Biochemist: What is the starting design, and how does it sit on its target?

The target, flagellar assembly protein H from Mediterraneibacter: MAKKNSELEEAYDVLDKLSADEKKRLEYETRQRAIRDYNIGMLTAERRGIEAGRKIGIEEGRVAGRAEGETLGVSRINQLILELSKLGRTDDIVKAAADEEYQKKLLEEFDL

The starting binder, a 68-residue minibinder: SNELEIIRRNLITGIIILIELIESLEEKLEEEDDEDSEKIEKAIEGLLKWLKPRISQLKEVEEEIESQ

Modelled complex:
């Protein structure tokens, strides 16, 4: 209970640092209305994000102290969350969070 | 760099999605009953476990952006 509230509190602190305009834009995007604008240009930016995340994990090994596989795994989960939200499959996000076998199945479905 | 900003935005978007899902599930628990309350609690626990490393990664990305 206290642990859950602490993690949410930290997440809210992150959001408080965003400007009012940026927060509004991101909220709008998470409402899935912006997902329909997810086209070739957005797919290109998404690929760049995956590549840069892998690159940071490799180059940041000294700072983060993490193995390449661990960094890649976290990037895969974030990408899964984004892909499922884009498709309106938020129930699958909840299911994957609670069921590791289901999570693996979804990762395979999206080639993650 | 442009790539770091893309990563930052993707992490923040994921954090927002996770927060909204957690809040929605907590509201369901308050409604009550509970045929599914154990499943809902397990889902919240899983979502919180996903949330924590994203926060850490976002801080790392923001530090990298600031250092450049």
């Amino acid at each position: 209970m206290a642990k859950k509230n602490s993690e949410l509190e930290e997440a809210y602190d992150v959001l408080d640092k965003l400007s009012a305009d940026e927060k509004k834009r991101l909220e709008y995007e998470t409402r899935q209305r912006a997902i329909r604008d997810y086209n070739i240009g957005m797919l290109t930016a998404e690929r760049r994000g995956i590549e840069a995340g892998r690159k940071i994990g490799i180059e940041e090994g000294r700072v983060a102290g993490r193995a390449e596989g661990e960094t890649l795994g976290v990037s895969r989960i974030n990408q899964l969350i984004l892909e499922l939200s884009k498709l309106g499959r938020t129930d699958d996000i909840v299911k994957a969070a609670a069921d590791e076998e289901y999570q693996k199945k979804l990762l395979e479905e999206f080639d993650l | 760099s442009n790539e770091l900003e893309i990563i930052r935005r993707n992490l923040i978007t994921g954090i927002i999605i996770l927060i909204e899902l957690i809040e929605s599930l907590e509201e369901k628990l308050e409604e009550e009953d509970d045929e599914d309350s154990e499943k809902i609690e397990k889902a919240i626990e899983g979502l919180l476990k996903w949330l924590k490393p994203r926060i850490s990664q976002l801080k790392e990305v923001e530090e990298e952006i600031e250092s450049q």

Structural biologist: The structures are computed, and every effect comes from comparing predicted interfaces, with nothing measured. Two binder helices lie against a mostly helical site. The first sets I12, I16 and I19 against target L15, L18 and L26, and L18 and L21 against target I81, I93 and V94. On the second, W50 nestles among target I77, I81, A96, A97 and Q103, while other residues reach target E7, E10, R66 and N78.

Biochemist: What does L to P at position 18 do?

Structural biologist: It ranks far worse. Binder L18 rests against target I81, and with proline the model cannot place the binder reliably. Proline lacks the backbone NH that a helix needs, so it probably distorts the first helix as well as removing a hydrophobic contact.

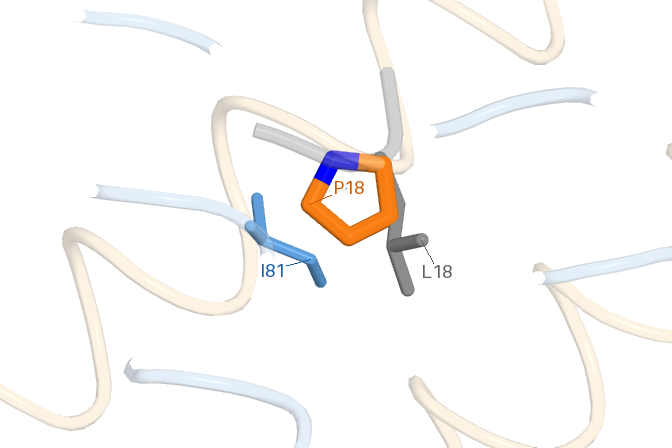
L to P at binder position 18 near target I81, with the old side chain in gray, the new in orange and target residues in blue. Throughout, dashed lines are the polar contacts of just the one model drawn; the text follows the consensus of the predictions, so the two can differ.

Biochemist: And K to E at position 52?

Structural biologist: This is predicted to improve binding, and it becomes the current lead. The lysine, on the second helix, lies against target E7, which the glutamate only grazes. Putting a negative charge near another would not normally help, so the contacts leave this gain unexplained.

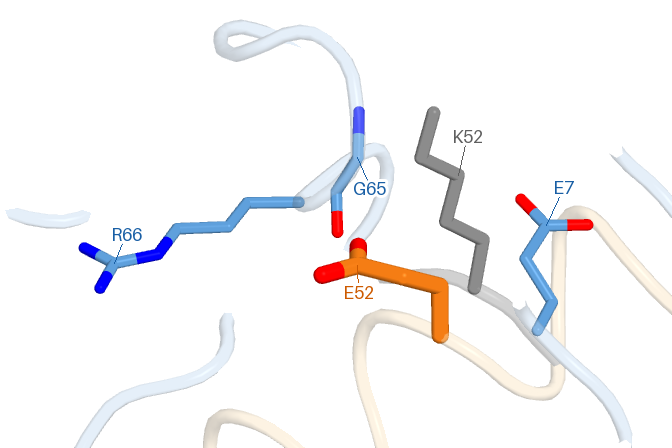
K to E at binder position 52, with target E7, G65 and R66.

Biochemist: Next door, how does P to S at position 53 compare?

Structural biologist: It ranks about level with the current lead, so the proline stays. Binder P53 just brushes R66 in a target loop, and serine has no consistent partner. Binder I19 also loses touch with target Y12, apparently at little cost.

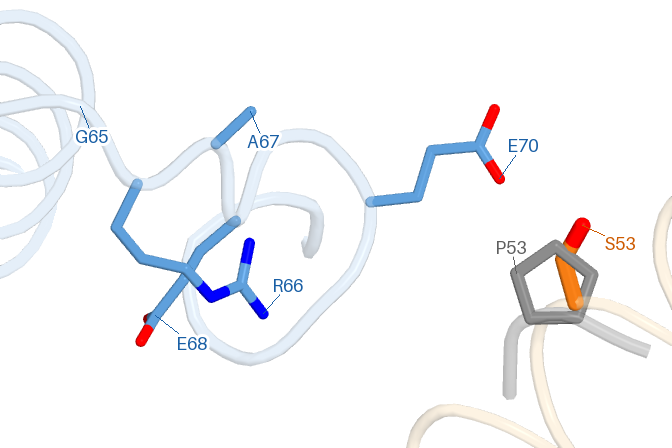
P to S at binder position 53, with target G65, R66 and E70.

Biochemist: What about P to H at position 53?

Structural biologist: That design ranks far worse, even though histidine finds a new contact with target E70. Since serine is tolerated, losing proline is unlikely to be the trouble. A bulky ring may fit poorly beside the target loop.

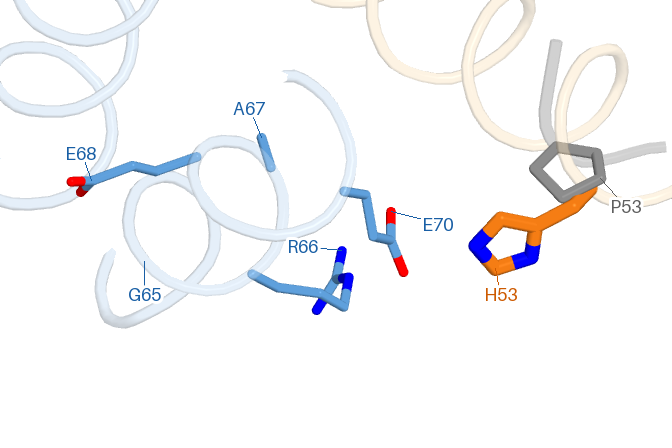
P to H at binder position 53, with target R66, E68 and E70.

Biochemist: Suppose P to Y at position 53 comes with S to H at position 56.

Structural biologist: Together they are predicted to impair binding severely. No dependable binding arrangement emerges, whereas in the current lead S56 hydrogen-bonds to target R66. Another ring at 53 would fit the crowding idea, but replacing that serine could matter too.

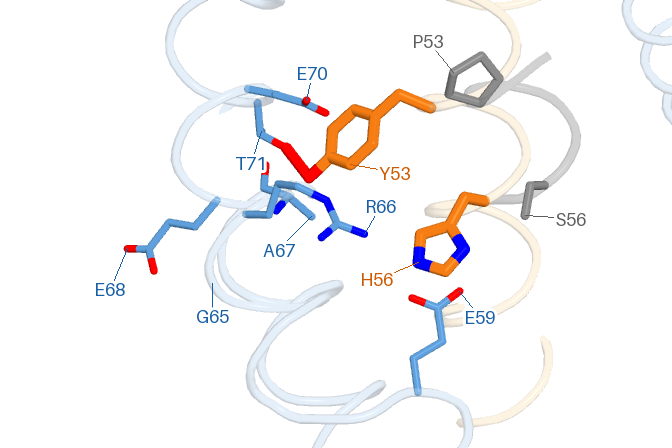
P to Y at binder position 53 and S to H at 56, with target R66, E70 and T71.

Biochemist: On the first helix, what follows from E to Q at position 20 with L to H at position 21?

Structural biologist: The pair ranks far worse, and the binder's placement becomes uncertain. Binder E20 has no lasting target contact, while L21 leans on target I93 and V94. I suspect the polar histidine on that greasy patch, though this design cannot separate the changes.

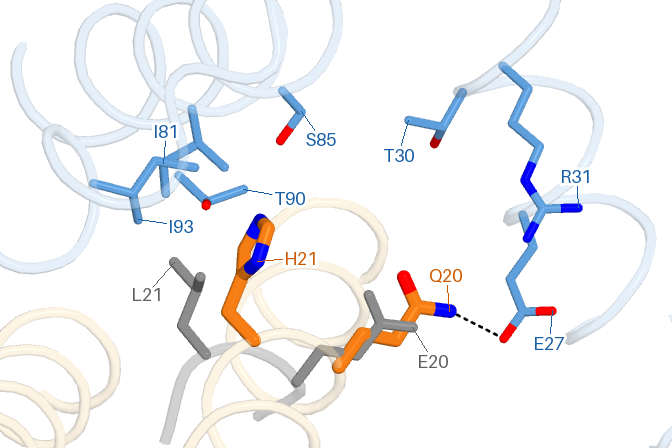
E to Q at binder position 20 and L to H at 21, with target T30, I81 and I93.

Biochemist: Take I to L at position 16 and E to M at position 23.

Structural biologist: That ranks worse. Leucine keeps the isoleucine's contact with target L15, but methionine only skims target Y12, to which binder E23 is hydrogen-bonded. A new salt bridge from binder E26 to target K4 does not compensate. The lost hydrogen bond is a plausible cause, as is the altered shape at 16.

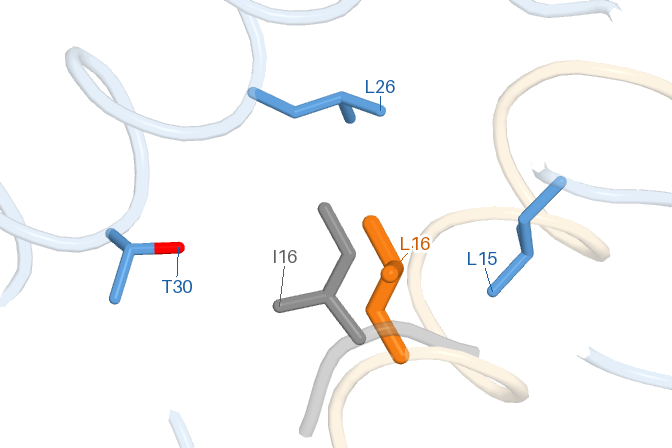
I to L at binder position 16, with target L15, L26 and T30.

Biochemist: How does G to N at position 46 fare?

Structural biologist: The ranking hardly moves, and the change is not kept. Glycine, on the second helix, scarcely reaches target A97, while asparagine meets both A97 and A98. Binder I17 and L48 gain contacts too, but L21 and L25 leave target V94, and L47 leaves target A97. The gains and losses seem to cancel.

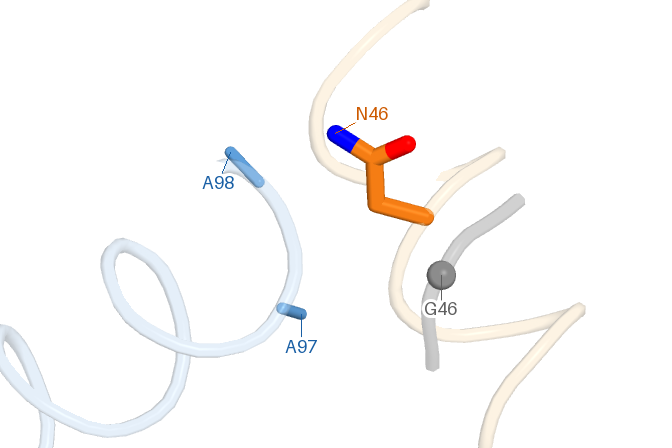
G to N at binder position 46, with target A97 and A98.

Biochemist: And A to V at position 43?

Structural biologist: Predicted binding is greatly impaired. Binder A43 sits in light contact with target V94, A97 and A98, and with valine the model settles on no convincing complex. The gap may be too tight for a branched side chain, and valine also favors helices less than alanine does.

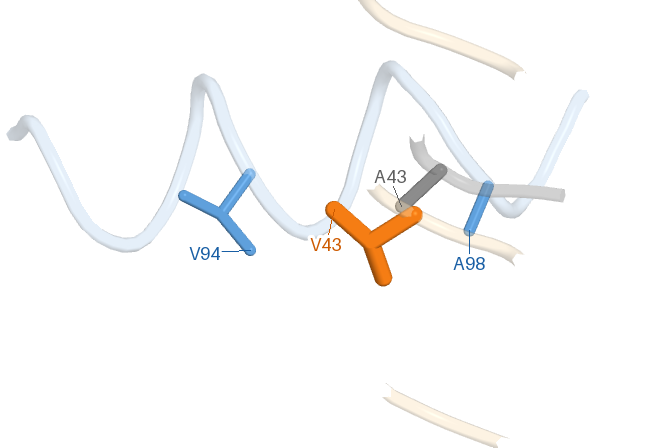
A to V at binder position 43, with target V94 and A98.

Biochemist: What happens with W to M at position 50 plus E to A at position 64?

Structural biologist: It ranks far worse. Methionine retains target I81 and A97 but gives up the tryptophan's contacts with I77, A96 and Q103, and the binder shifts. Neither residue at 64 engages the target steadily, so losing the broad ring is the likelier cause, although it is not changed alone.

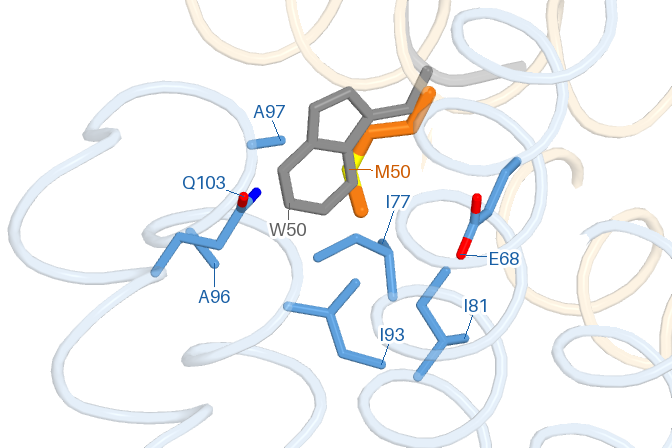
W to M at binder position 50, with target I77, I81, A96, A97 and Q103.

Biochemist: What about R to Q at position 54?

Structural biologist: Glutamine ranks better, giving a new current lead. In the preceding lead, the arginine simply lies against target N78. Glutamine keeps that contact and hydrogen-bonds to both N78 and the backbone of target V74. The binder repositions, bringing its L11 onto target N78 too. A shorter, neutral amide seems to suit this polar spot.

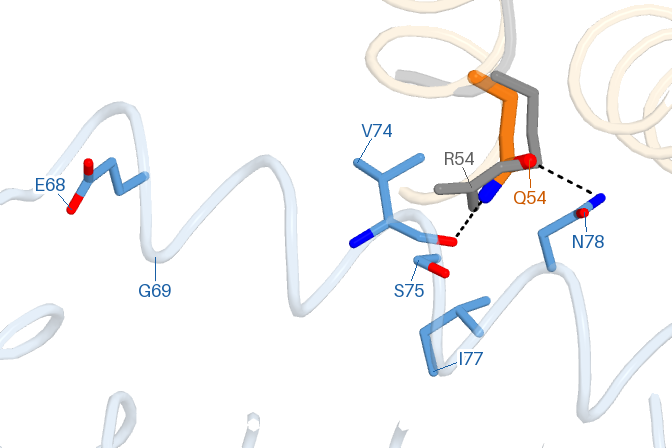
R to Q at binder position 54, with target V74, I77 and N78.

Biochemist: Then L to R at position 48, together with Q to Y at position 57?

Structural biologist: The combination is predicted to improve binding, and both changes enter the current lead. Binder L48 rests on target K4, E7 and L8, whereas arginine forms a salt bridge with E7 and a hydrogen bond to the K4 backbone. Tyrosine keeps the glutamine's contact with target V74 and extends to T71. Binder Q54 loses its hydrogen bond to target N78. Charge pairing or the wider ring could each account for the gain.

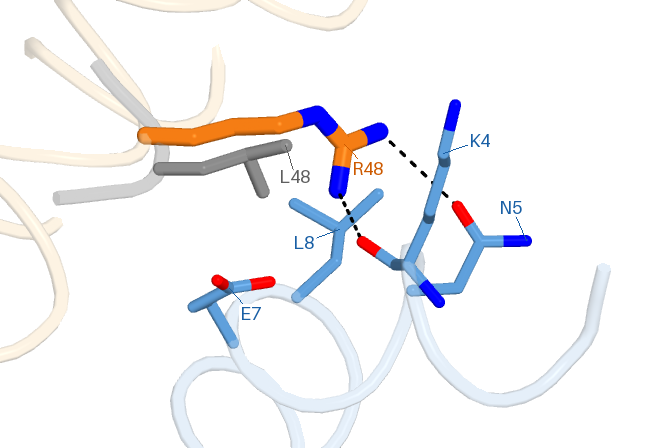
L to R at binder position 48, with target K4, E7 and L8.

Biochemist: How about L to Y at position 11 and I to F at position 12?

Structural biologist: Predicted binding is essentially unchanged, so neither is adopted. Tyrosine stays on target N78, reaches V74 and hydrogen-bonds to the S75 backbone. Phenylalanine adds target L15 to the isoleucine's partners, L18 and L26. There is apparently room for rings here, but extra contacts need not raise the ranking.

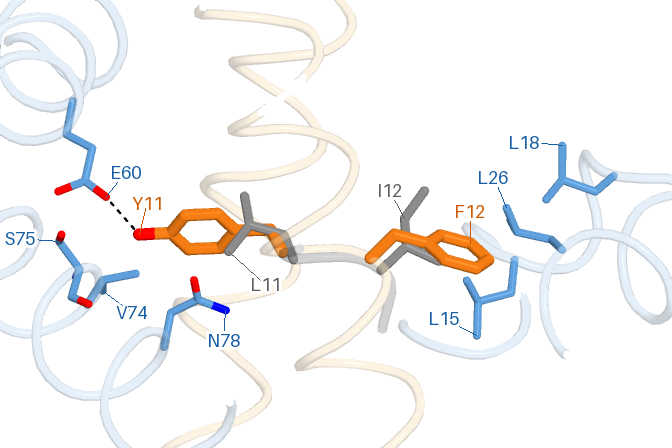
L to Y at binder position 11 and I to F at 12, with target L15, L18, L26, S75 and N78.

Biochemist: And L to I at position 11 with Q to L at position 54?

Structural biologist: This design ranks worse. Isoleucine largely withdraws from target N78. Leucine at 54 touches target V74 and N78 but cannot make the glutamine's hydrogen bond to the V74 backbone. Binder I12, I15 and P53 pick up contacts, while W50 loses target Q103. The missing hydrogen bond may matter, but so may the looser fit at 11.

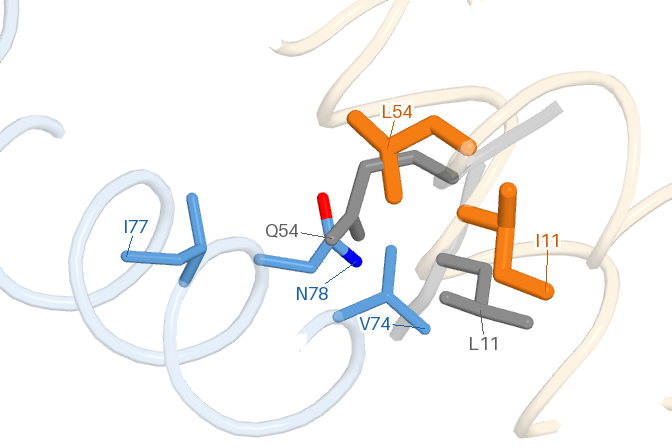
L to I at binder position 11 and Q to L at 54, with target V74, I77 and N78.

Biochemist: What does E to L at position 20 do?

Structural biologist: It ranks about the same and is set aside. In the current lead, binder E20 sits at the fringe of target T30 and R31. Leucine holds on to neither, so the added hydrophobic surface seems to go unused.

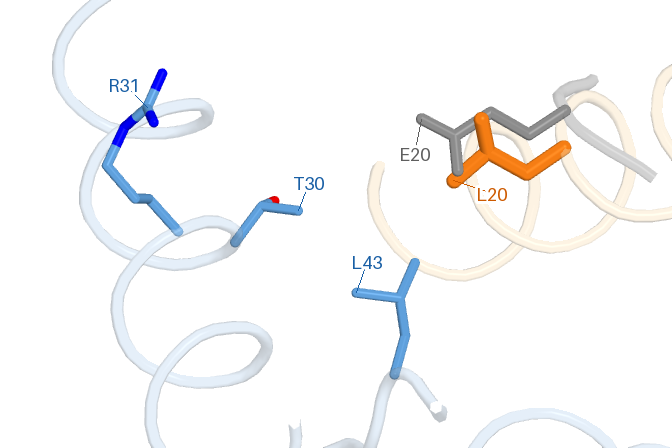
E to L at binder position 20, with target T30 and R31.

Biochemist: And E to Q at position 20, by itself?

Structural biologist: There is no real difference in rank, and the glutamate remains. Glutamine has no regular target partner, while binder E23 settles against target Y12. This points to histidine at 21 as the problem in the earlier pair, although the lead has changed since then.

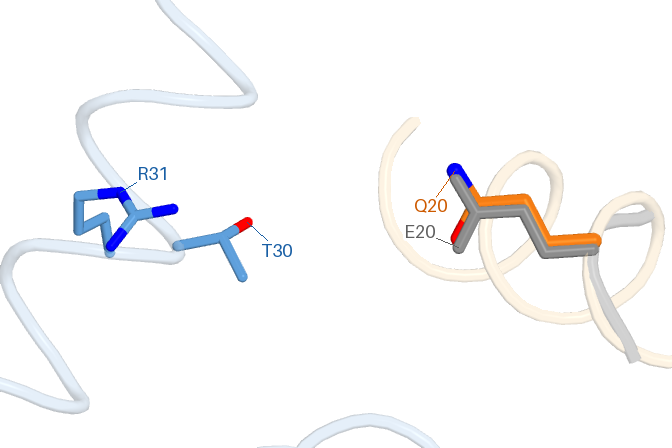
E to Q at binder position 20, with target T30 and R31.

Biochemist: On the second helix, what about I to R at position 55?

Structural biologist: It ranks alongside the current lead without replacing it. Isoleucine lies on target E10 and A11, but arginine finds no stable partner despite the nearby glutamates. The binder shifts, separating its R8 from target E22 and its I12 from target L26. It also moves binder R9 away from the similarly charged target R25, which may offset those losses.

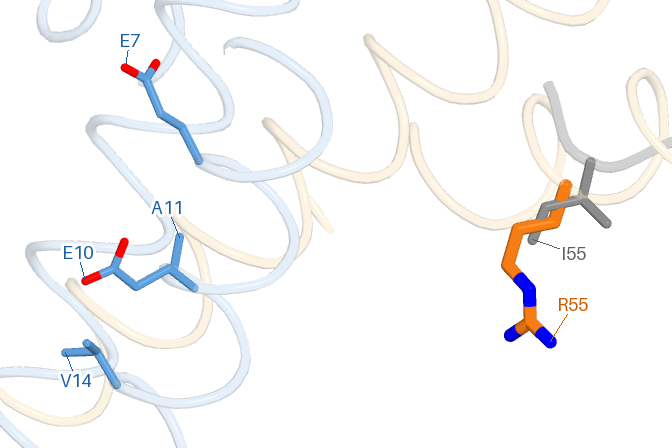
I to R at binder position 55, with target E7, E10 and A11.

Biochemist: What comes of E to R at position 52 with I to P at position 55?

Structural biologist: A large impairment of binding is predicted. Arginine turns the contact with target E7 into a salt bridge, and proline still touches target E10 and A11. However, binder Q54 loses both the target V74 backbone and N78, and binder E20 approaches target E27, another negative charge. Proline may bend the helix, though reversing the beneficial charge change at 52 could also contribute.

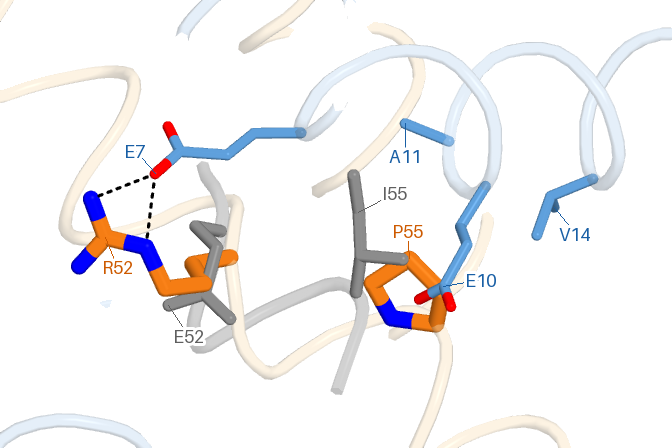
E to R at binder position 52 and I to P at 55, with target E7, E10 and A11.

Biochemist: And E to D at position 20?

Structural biologist: The ranking is much the same, so the current lead stands. The shorter aspartate gives up the faint contact with target T30 and R31. As with leucine and glutamine, little seems to depend on that contact.

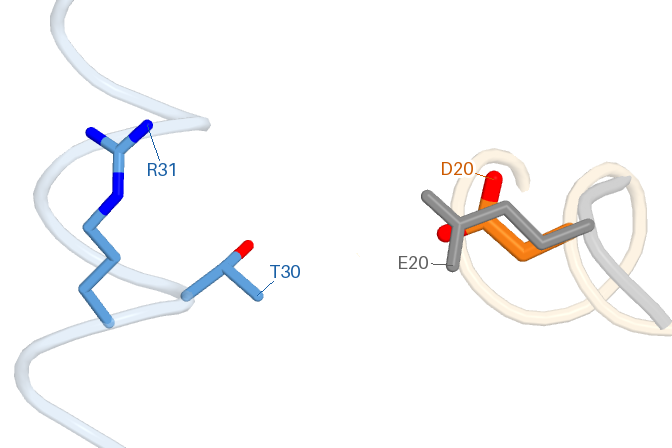
E to D at binder position 20, with target T30 and R31.

Biochemist: Which design is best overall?

Structural biologist: The one carrying K to E at position 52, R to Q at position 54, L to R at position 48 and Q to Y at position 57. It ranks far better than the start, and its interface is predicted with confidence.

Its sequence is: SNELEIIRRNLITGIIILIELIESLEEKLEEEDDEDSEKIEKAIEGLRKWLEPQISYLKEVEEEIESQ

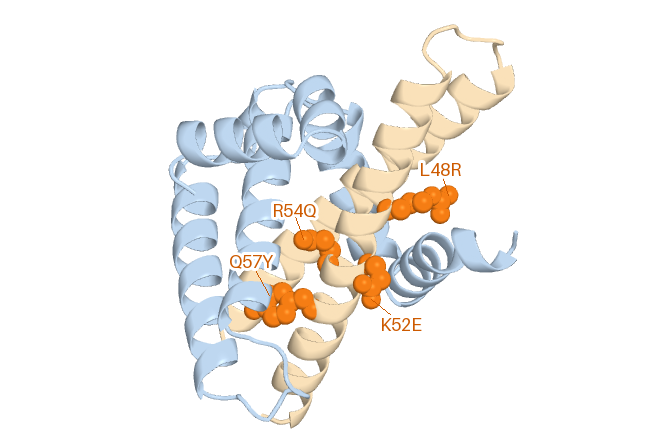
The final complex, with the target in pale blue, the binder in pale orange and the changed side chains as orange spheres.

Biochemist: So what does this target want from a binder?

Structural biologist: The predictions favor a hydrophobic core on unbroken helices: binder L18 against target I81, L21 against target I93 and V94, and a broad ring at 50 spanning target I77 to Q103. Binder I12, I16 and I19 cover the patch around target L15.

Around that core, they favor binder Q54 bonding to the target V74 backbone, E23 bonding to target Y12, and glutamate over lysine at 52. Binder R48 at target E7 and Y57 at target T71 and V74 are supported as a pair. Position 20 is permissive, and 55 tolerates arginine.

They argue against proline at 18 and probably 55, added bulk at 43, rings at 53, and probably a polar residue at 21.